Mutating a nanobody against a C39 family peptidase

The surface covered by this nanobody lay on a Peptidase C39 family protein from Budvicia aquatica. It combined an alanine-rich helix, the polar loop following it, and a neighbouring patch of strands. Every structure and binding effect described here came from computation, and none is an experimental result.

Target sequence: MALRYKPPPSTCGPASLATILARYGSTETEADIAVQAYSSSRGTENWYLARYAQRLGYQYHFLTETDIAKVPTPSIIGVNVNRLNRAGNPSRAGHFITLLDSRDGYHLIADSLSGLHRLTAEEFEQKYRYRGFVLHIMKAEG

Starting nanobody: EVQLVESGGGVVQPGGSLRLSCVASRILSDNYFMAWYRQTPGNQRDWLATIFNNGITDYADSVKGRFTVSRDNAKNTVYLQMNSLRPEDTALYYCRDVLRGYWGQGTLVTVSS

The predicted pose of the binder on its target:
Amino acid sequence: MALRYKPPPSTCGPASLATILARYGSTETEADIAVQAYSSSRGTENWYLARYAQRLGYQYHFLTETDIAKVPTPSIIGVNVNRLNRAGNPSRAGHFITLLDSRDGYHLIADSLSGLHRLTAEEFEQKYRYRGFVLHIMKAEG
Amino acid sequence: EVQLVESGGGVVQPGGSLRLSCVASRILSDNYFMAWYRQTPGNQRDWLATIFNNGITDYADSVKGRFTVSRDNAKNTVYLQMNSLRPEDTALYYCRDVLRGYWGQGTLVTVSS
């Protein structure tokens, strides 16, 4: 069962959550999240990220939505980066990034590897391969 | 380890301006997401703005149009320019390295007649 093992730390899942939580005023760091979400060399399981956010008092919702313009914000989304690996082939490594906001045809993407980007849907698709995984994080209702 | 030192706080009249500085002990060209927060007594810290290492910024609705974040990589400094200040902007202002969790000590801004 995934909830019982302790994977080694990974940076992209915890960094993506830290970015959302910081916008909500949280003091949690990437390192704290990595420990508490049982990050591993294989990455951080999305379930552990969600449960940790819930323990801090946030709500979460997993969903599938392939149209980036319809994804609720802020969310962690799963992508592959359109880049070449060391062997010169397209990278197949999974990556978590943050969709912070969508408005006026632009999507505000925070990526721990490359920074913050304001991208049109076309630019987003050039940079990432996106298959519709969404973890939406919300402040709890008062 | 990164050490952050805020400065530039003080007393200012409503409608006035103030520029806060946050000096970091390391070169900000590493993927640091630097942010500004403020806190009033008895309340949680409010996020105000984030600037990323590539210069792109994100603002809370409450300060958009009045506050501007900028950076000067040669000086390892992030700035918060605050214009059209209001009494409700009175708070302790912090800068933060978001991903690594480092905080400055804070600098006090008081907006009063």

Numbering runs sequentially along each chain, with no antibody scheme. At the start, the binder's CDR2 covered the strands, with F52 and I56 against target L116, while binder D58 formed a salt bridge with target R23. CDR3 and the framework residues Y37, W47 and W103 met the target's helix and loop. Each round mutated the best binder so far, called the reference.

Round 1 made L99V, and the predicted verdict was stabilizing for binding. In CDR3, leucine had rested on target A15 and shared a backbone hydrogen bond with target E30, whereas the shorter valine only grazed that area. Meanwhile, binder Y32 gained contact with target A15 and D111, including a hydrogen bond to the D111 backbone, so the benefit may have been indirect. L99V was carried forward.

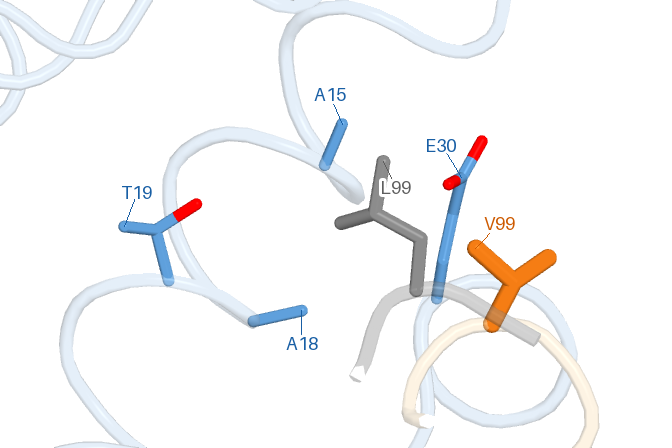
L99V beside target A15, A18, T19 and E30, with the old side chain gray, the new one orange and target residues blue. Only one of the repeated predictions is pictured each time, with dashes for its possible hydrogen bonds; the text follows the consensus of the predictions, so the two can differ.

Round 2 combined N31R in CDR1 with N53R in CDR2. Of the two designs, the reference was predicted to be by far the better binder. Binder N31 had no lasting contact, while N53 had hydrogen bonded to the backbone of target G115. The variant could not be placed reliably on the target, leaving neither arginine's role clear.

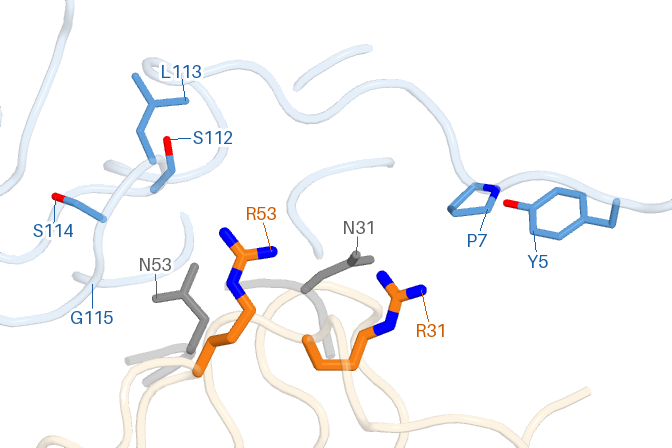
N53R and N31R, shown with target Y5, P7 and S112 to G115.

Round 3 tried R100S, and computed affinity was far lower than the reference's. This CDR3 arginine had only brushed target T29, and the serine variant had no trustworthy binding geometry. So faint a contact did not explain the loss.

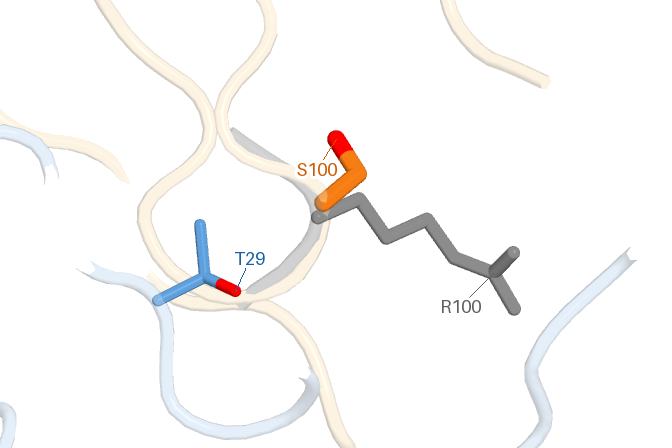
R100S next to target T29.

Round 4 introduced F33Y, owing to which the modelled complex weakened greatly. The CDR1 phenylalanine had lain against target T19 and A22 on the helix. An added hydroxyl needs room and a polar partner, and it may have lacked them in this background, although there was no dependable structure to check.

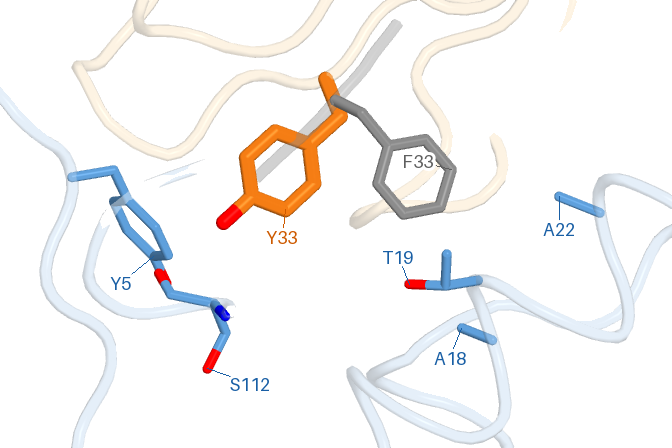
F33Y overlaid on the earlier pose, near target A18, T19 and A22.

Round 5 brought together F33Y, N53R, I56L and V98L. With all four present, the binder's predicted hold tightened greatly. Binder Y33 now lay against target A15, A18 and E30 and hydrogen bonded to E30, whose carboxylate suits a tyrosine hydroxyl. Binder R53 traded the asparagine's bond to target G115 for packing against S114, and binder L56 kept the contact with target L116. In CDR3, L98 made a backbone hydrogen bond with target E30 where valine had made only glancing contact.

Elsewhere, binder Y37 shifted from target A22 and G25 toward T27, and binder N54 lost a bond to target S114. F33Y and N53R had both appeared in losing variants, so their effects probably depended on their neighbours. No single mutation could take the credit, and all four entered the reference.

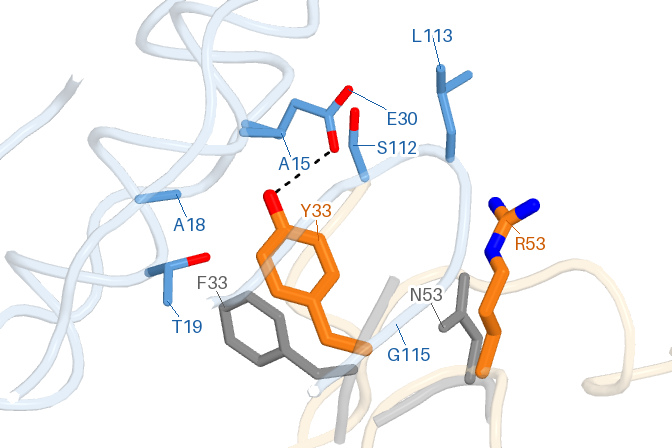
F33Y and N53R among target A15, A18, T19, E30, S112, L113 and G115.

Round 6 paired Y33R with L98V, and against the new reference the expected hold was much looser. Binder R33 formed a salt bridge with target E30 but gave up the ring's packing, while V98 retained the backbone bond. Binder Y32 also left target A15 and D111, and binder R53 gained a bond to target S112. Charge pairing apparently could not make up for the other changes.

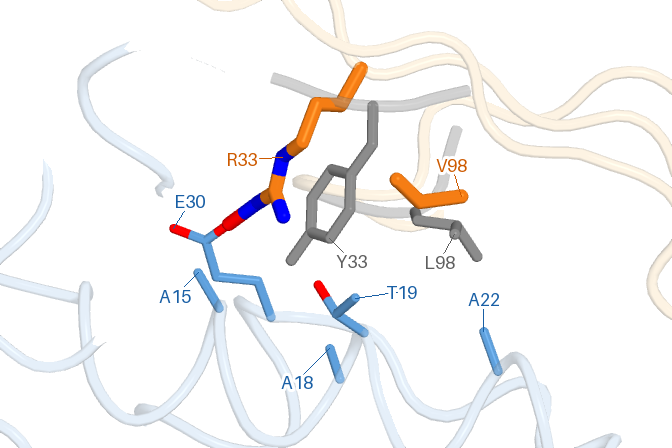
Y33R and L98V with target A15, A18, T19, A22 and E30.

Round 7 tested Y32E, which was computed to be strongly destabilizing for binding. The CDR1 tyrosine had touched target A15, D111 and S112, hydrogen bonding to the backbone of the latter two. No credible complex emerged with glutamate. Removing the ring and bringing a negative charge near target D111 were both plausible causes.

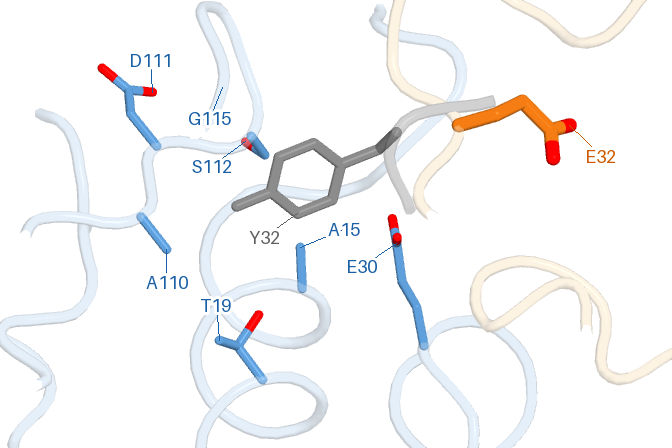
Y32E near target A15, E30, D111 and S112.

Round 8 made F52Y and L98R, and between variant and reference, the prediction heavily favored the reference. Binder Y52 stayed on target A110, G115 and L116 but lost the phenylalanine's contact with T19. Binder R98 kept the backbone bond to target E30 and added one to the A18 backbone. However, binder Y33 lost target A18, and binder Y37 lost target S26 and T27. Either mutation may have put too much polarity on a largely nonpolar surface.

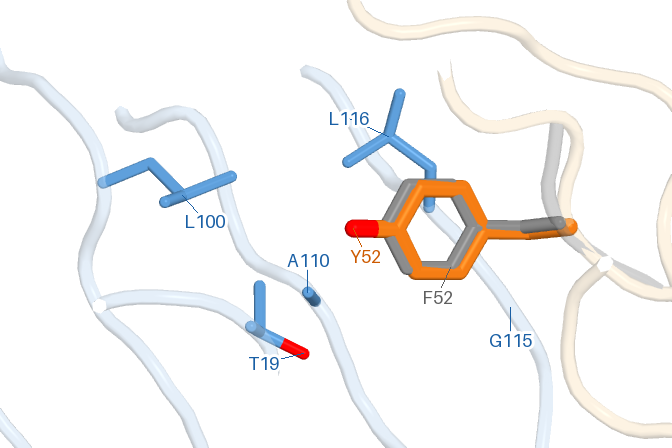
F52Y with target T19, L100, A110, G115 and L116.

Round 9 carried Y33I, L56G, L98V and V99I, and predicted affinity was lower than the reference's. Binder I33 rested on target T19 with no hydroxyl to offer E30, and binder G56, lacking a side chain, hardly reached target L116. Binder V98 settled against target A18 and A22, while the backbone bond at binder position 99 moved from target A31 to E30. The new packing seemed insufficient to repay what was removed.

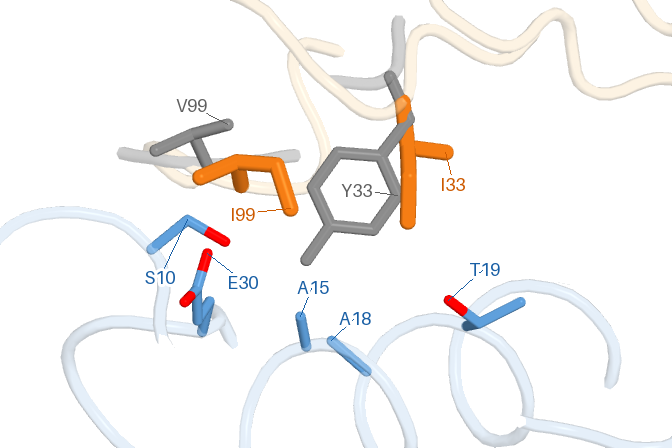
V99I and Y33I beside target S10, A15, A18, T19 and E30.

Round 10 introduced N31R and M34A, and with this CDR1 pair the modelled complex strengthened. Neither position held a steady target contact before or after. Elsewhere, binder Y37 gained packing against target G25, binder R45 against target T27, and binder R53 hydrogen bonded to the target S112 backbone, while binder Y32 let go of target A15 and D111. A change in how CDR1 sat could have been responsible, but the contacts did not establish that. Both mutations were kept.

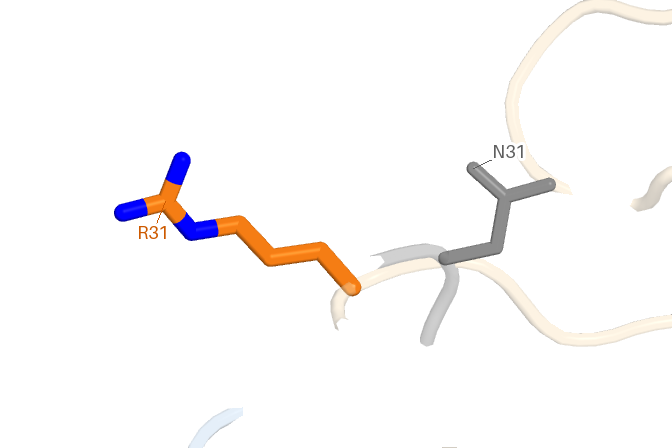
N31R, with no target residue near enough to draw.

Round 11 tried R53G and L98I, and with both present the predicted hold loosened sharply. Binder R53 had lain along target L113 and S114 while bonding to S112, and binder L98 had touched target A22 and paired with the E30 backbone. The variant's placement was uncertain. Glycine would remove the arginine's side-chain contacts, and isoleucine's branching near the backbone might have disturbed the pairing.

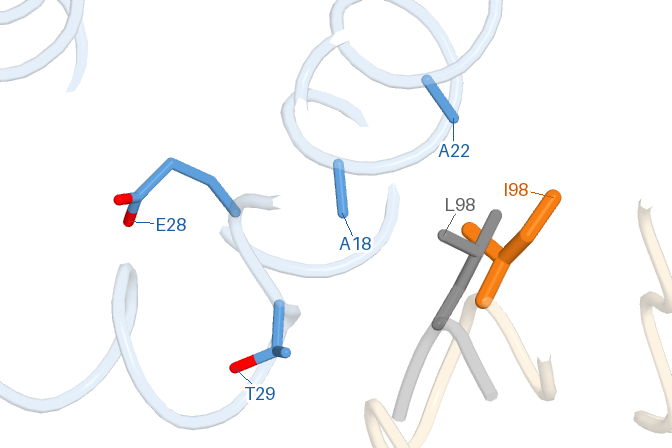
L98I near target A18, A22, E28 and T29.

Round 12 combined T50A, R53T, L98A and G101L. Judged against the reference, the computed hold was far looser. Binder T50 and G101 had merely skimmed target A22 and T29, respectively. Shortening the better-engaged binder residues R53 and L98 was a likelier cause, but with four mutations and no reliable structure, that remained a guess.

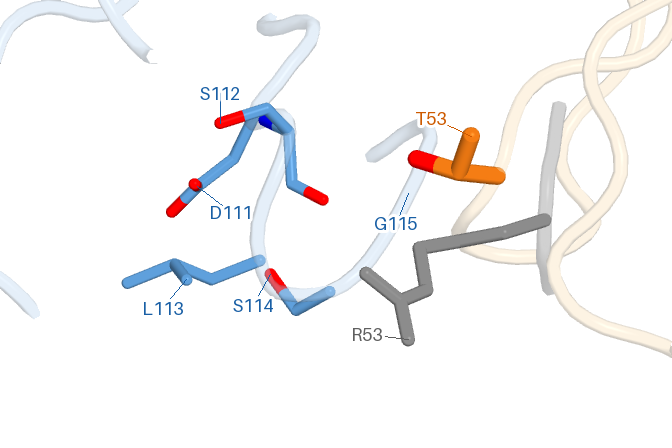
R53T overlaid on the earlier pose, with target D111 to G115.

Round 13 made F52E, L56W, D58Y and V99I, a set predicted to be severely destabilizing for binding. No convincing arrangement was found. Binder F52 had spanned target T19 on the helix and A110, G115 and L116 on the strands, a place where burying a charge should be costly. The set also removed the salt bridge to target R23 and added bulk beside target L116, so the blame could not be assigned.

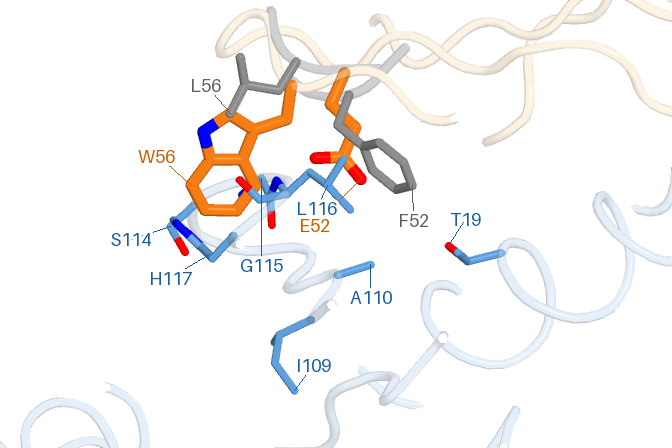
F52E and L56W overlaid on the earlier pose, near target T19, A110, G115 and L116.

Round 14 paired Y33H with Y102L, and of the two designs the reference was expected to bind much better. Binder Y33 had hydrogen bonded to target E30, while Y102 in CDR3 had no persistent contact. The variant's position was unresolved. The shorter histidine may have fallen short of the glutamate, though Y102L could also have affected the loop's shape.

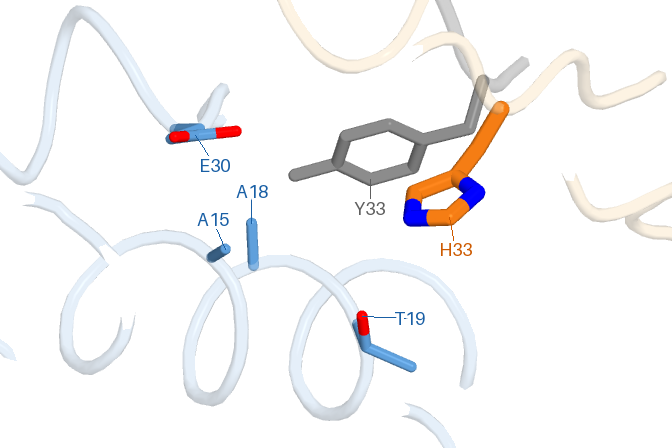
Y33H with target A15, A18, T19 and E30.

Round 15 paired Y33H with D58Q, and modelled affinity was far below the reference's. Again no dependable complex resulted. Neutral glutamine could not reproduce the salt bridge from binder D58 to target R23. Y33H was common to this loss and the previous one, which made it a suspect, but it was never tested alone.

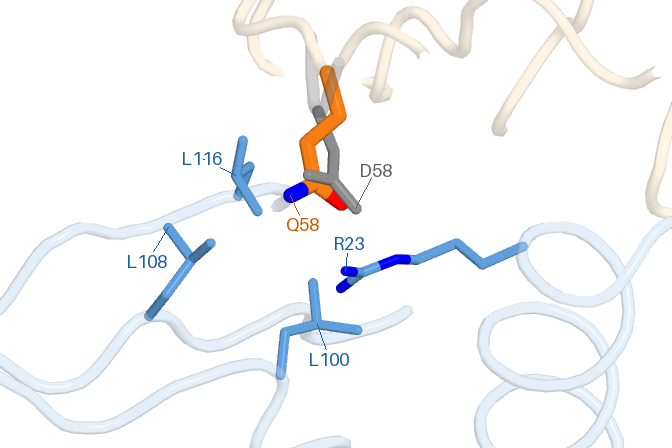
D58Q beside target R23, L100, L108 and L116.

Round 16 tested D58Y alone, and the predicted complex weakened as a result. The tyrosine hydrogen bonded to target R23 and lay against R23, L100, L108 and L116. It touched more of the target than aspartate had, which suggested that the charge pair was worth more than the added packing.

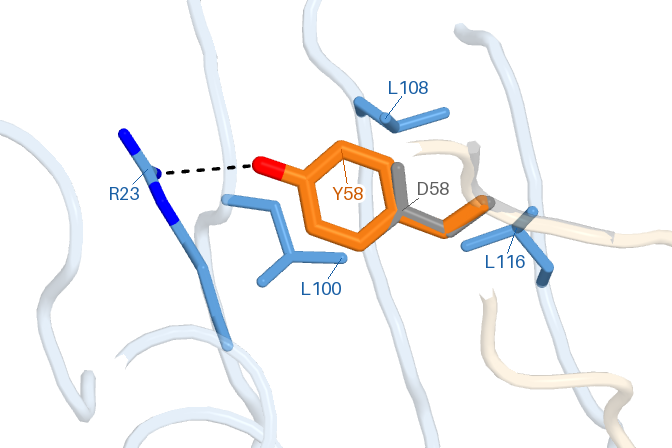
D58Y beside target R23, L100, L108 and L116.

The best design overall came from round 10 and carried N31R, F33Y, M34A, N53R, I56L, V98L and L99V. Its interface was modelled with confidence, and it was predicted to bind far better than the starting nanobody.

Final sequence: EVQLVESGGGVVQPGGSLRLSCVASRILSDRYYAAWYRQTPGNQRDWLATIFRNGLTDYADSVKGRFTVSRDNAKNTVYLQMNSLRPEDTALYYCRDLVRGYWGQGTLVTVSS

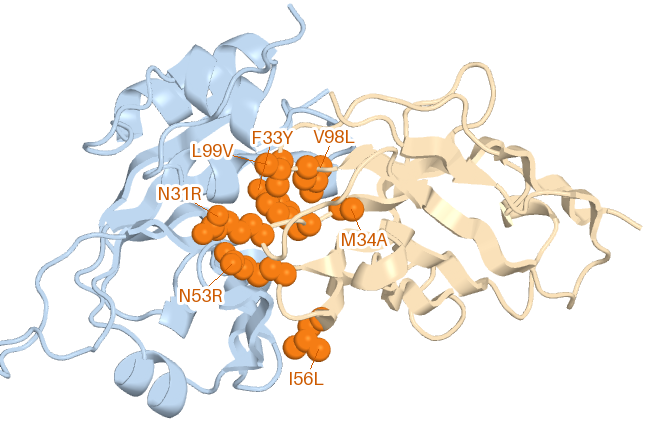
The whole final complex, with the target pale blue, the binder pale orange and side chains that differ from the start as orange spheres.

On the target's strands, the predictions favored a binder with phenylalanine at 52, an aliphatic residue such as leucine at 56, and arginine at 53 reaching along target S112 to S114. They also favored aspartate at binder position 58, opposite target R23. Around target E30 and A31, the preferred binder residues were tyrosine at 33 as a hydrogen bond donor, with leucine at 98 and valine at 99 pairing through the backbone. Binder Y37, R45, W47, R96 and W103 covered the target from A22 to T27, but were never varied.

The clearest things to avoid in the binder, each predicted from a single mutation, were glutamate at 32, serine at 100 and tyrosine at 58. More polar residues at 52, small ones at 53 and replacements for Y33 or L98 also fared poorly, though only combinations were tested. Y33 itself was favored only once R53, L56 and L98 came with it, so the predictions supported keeping those four as a set.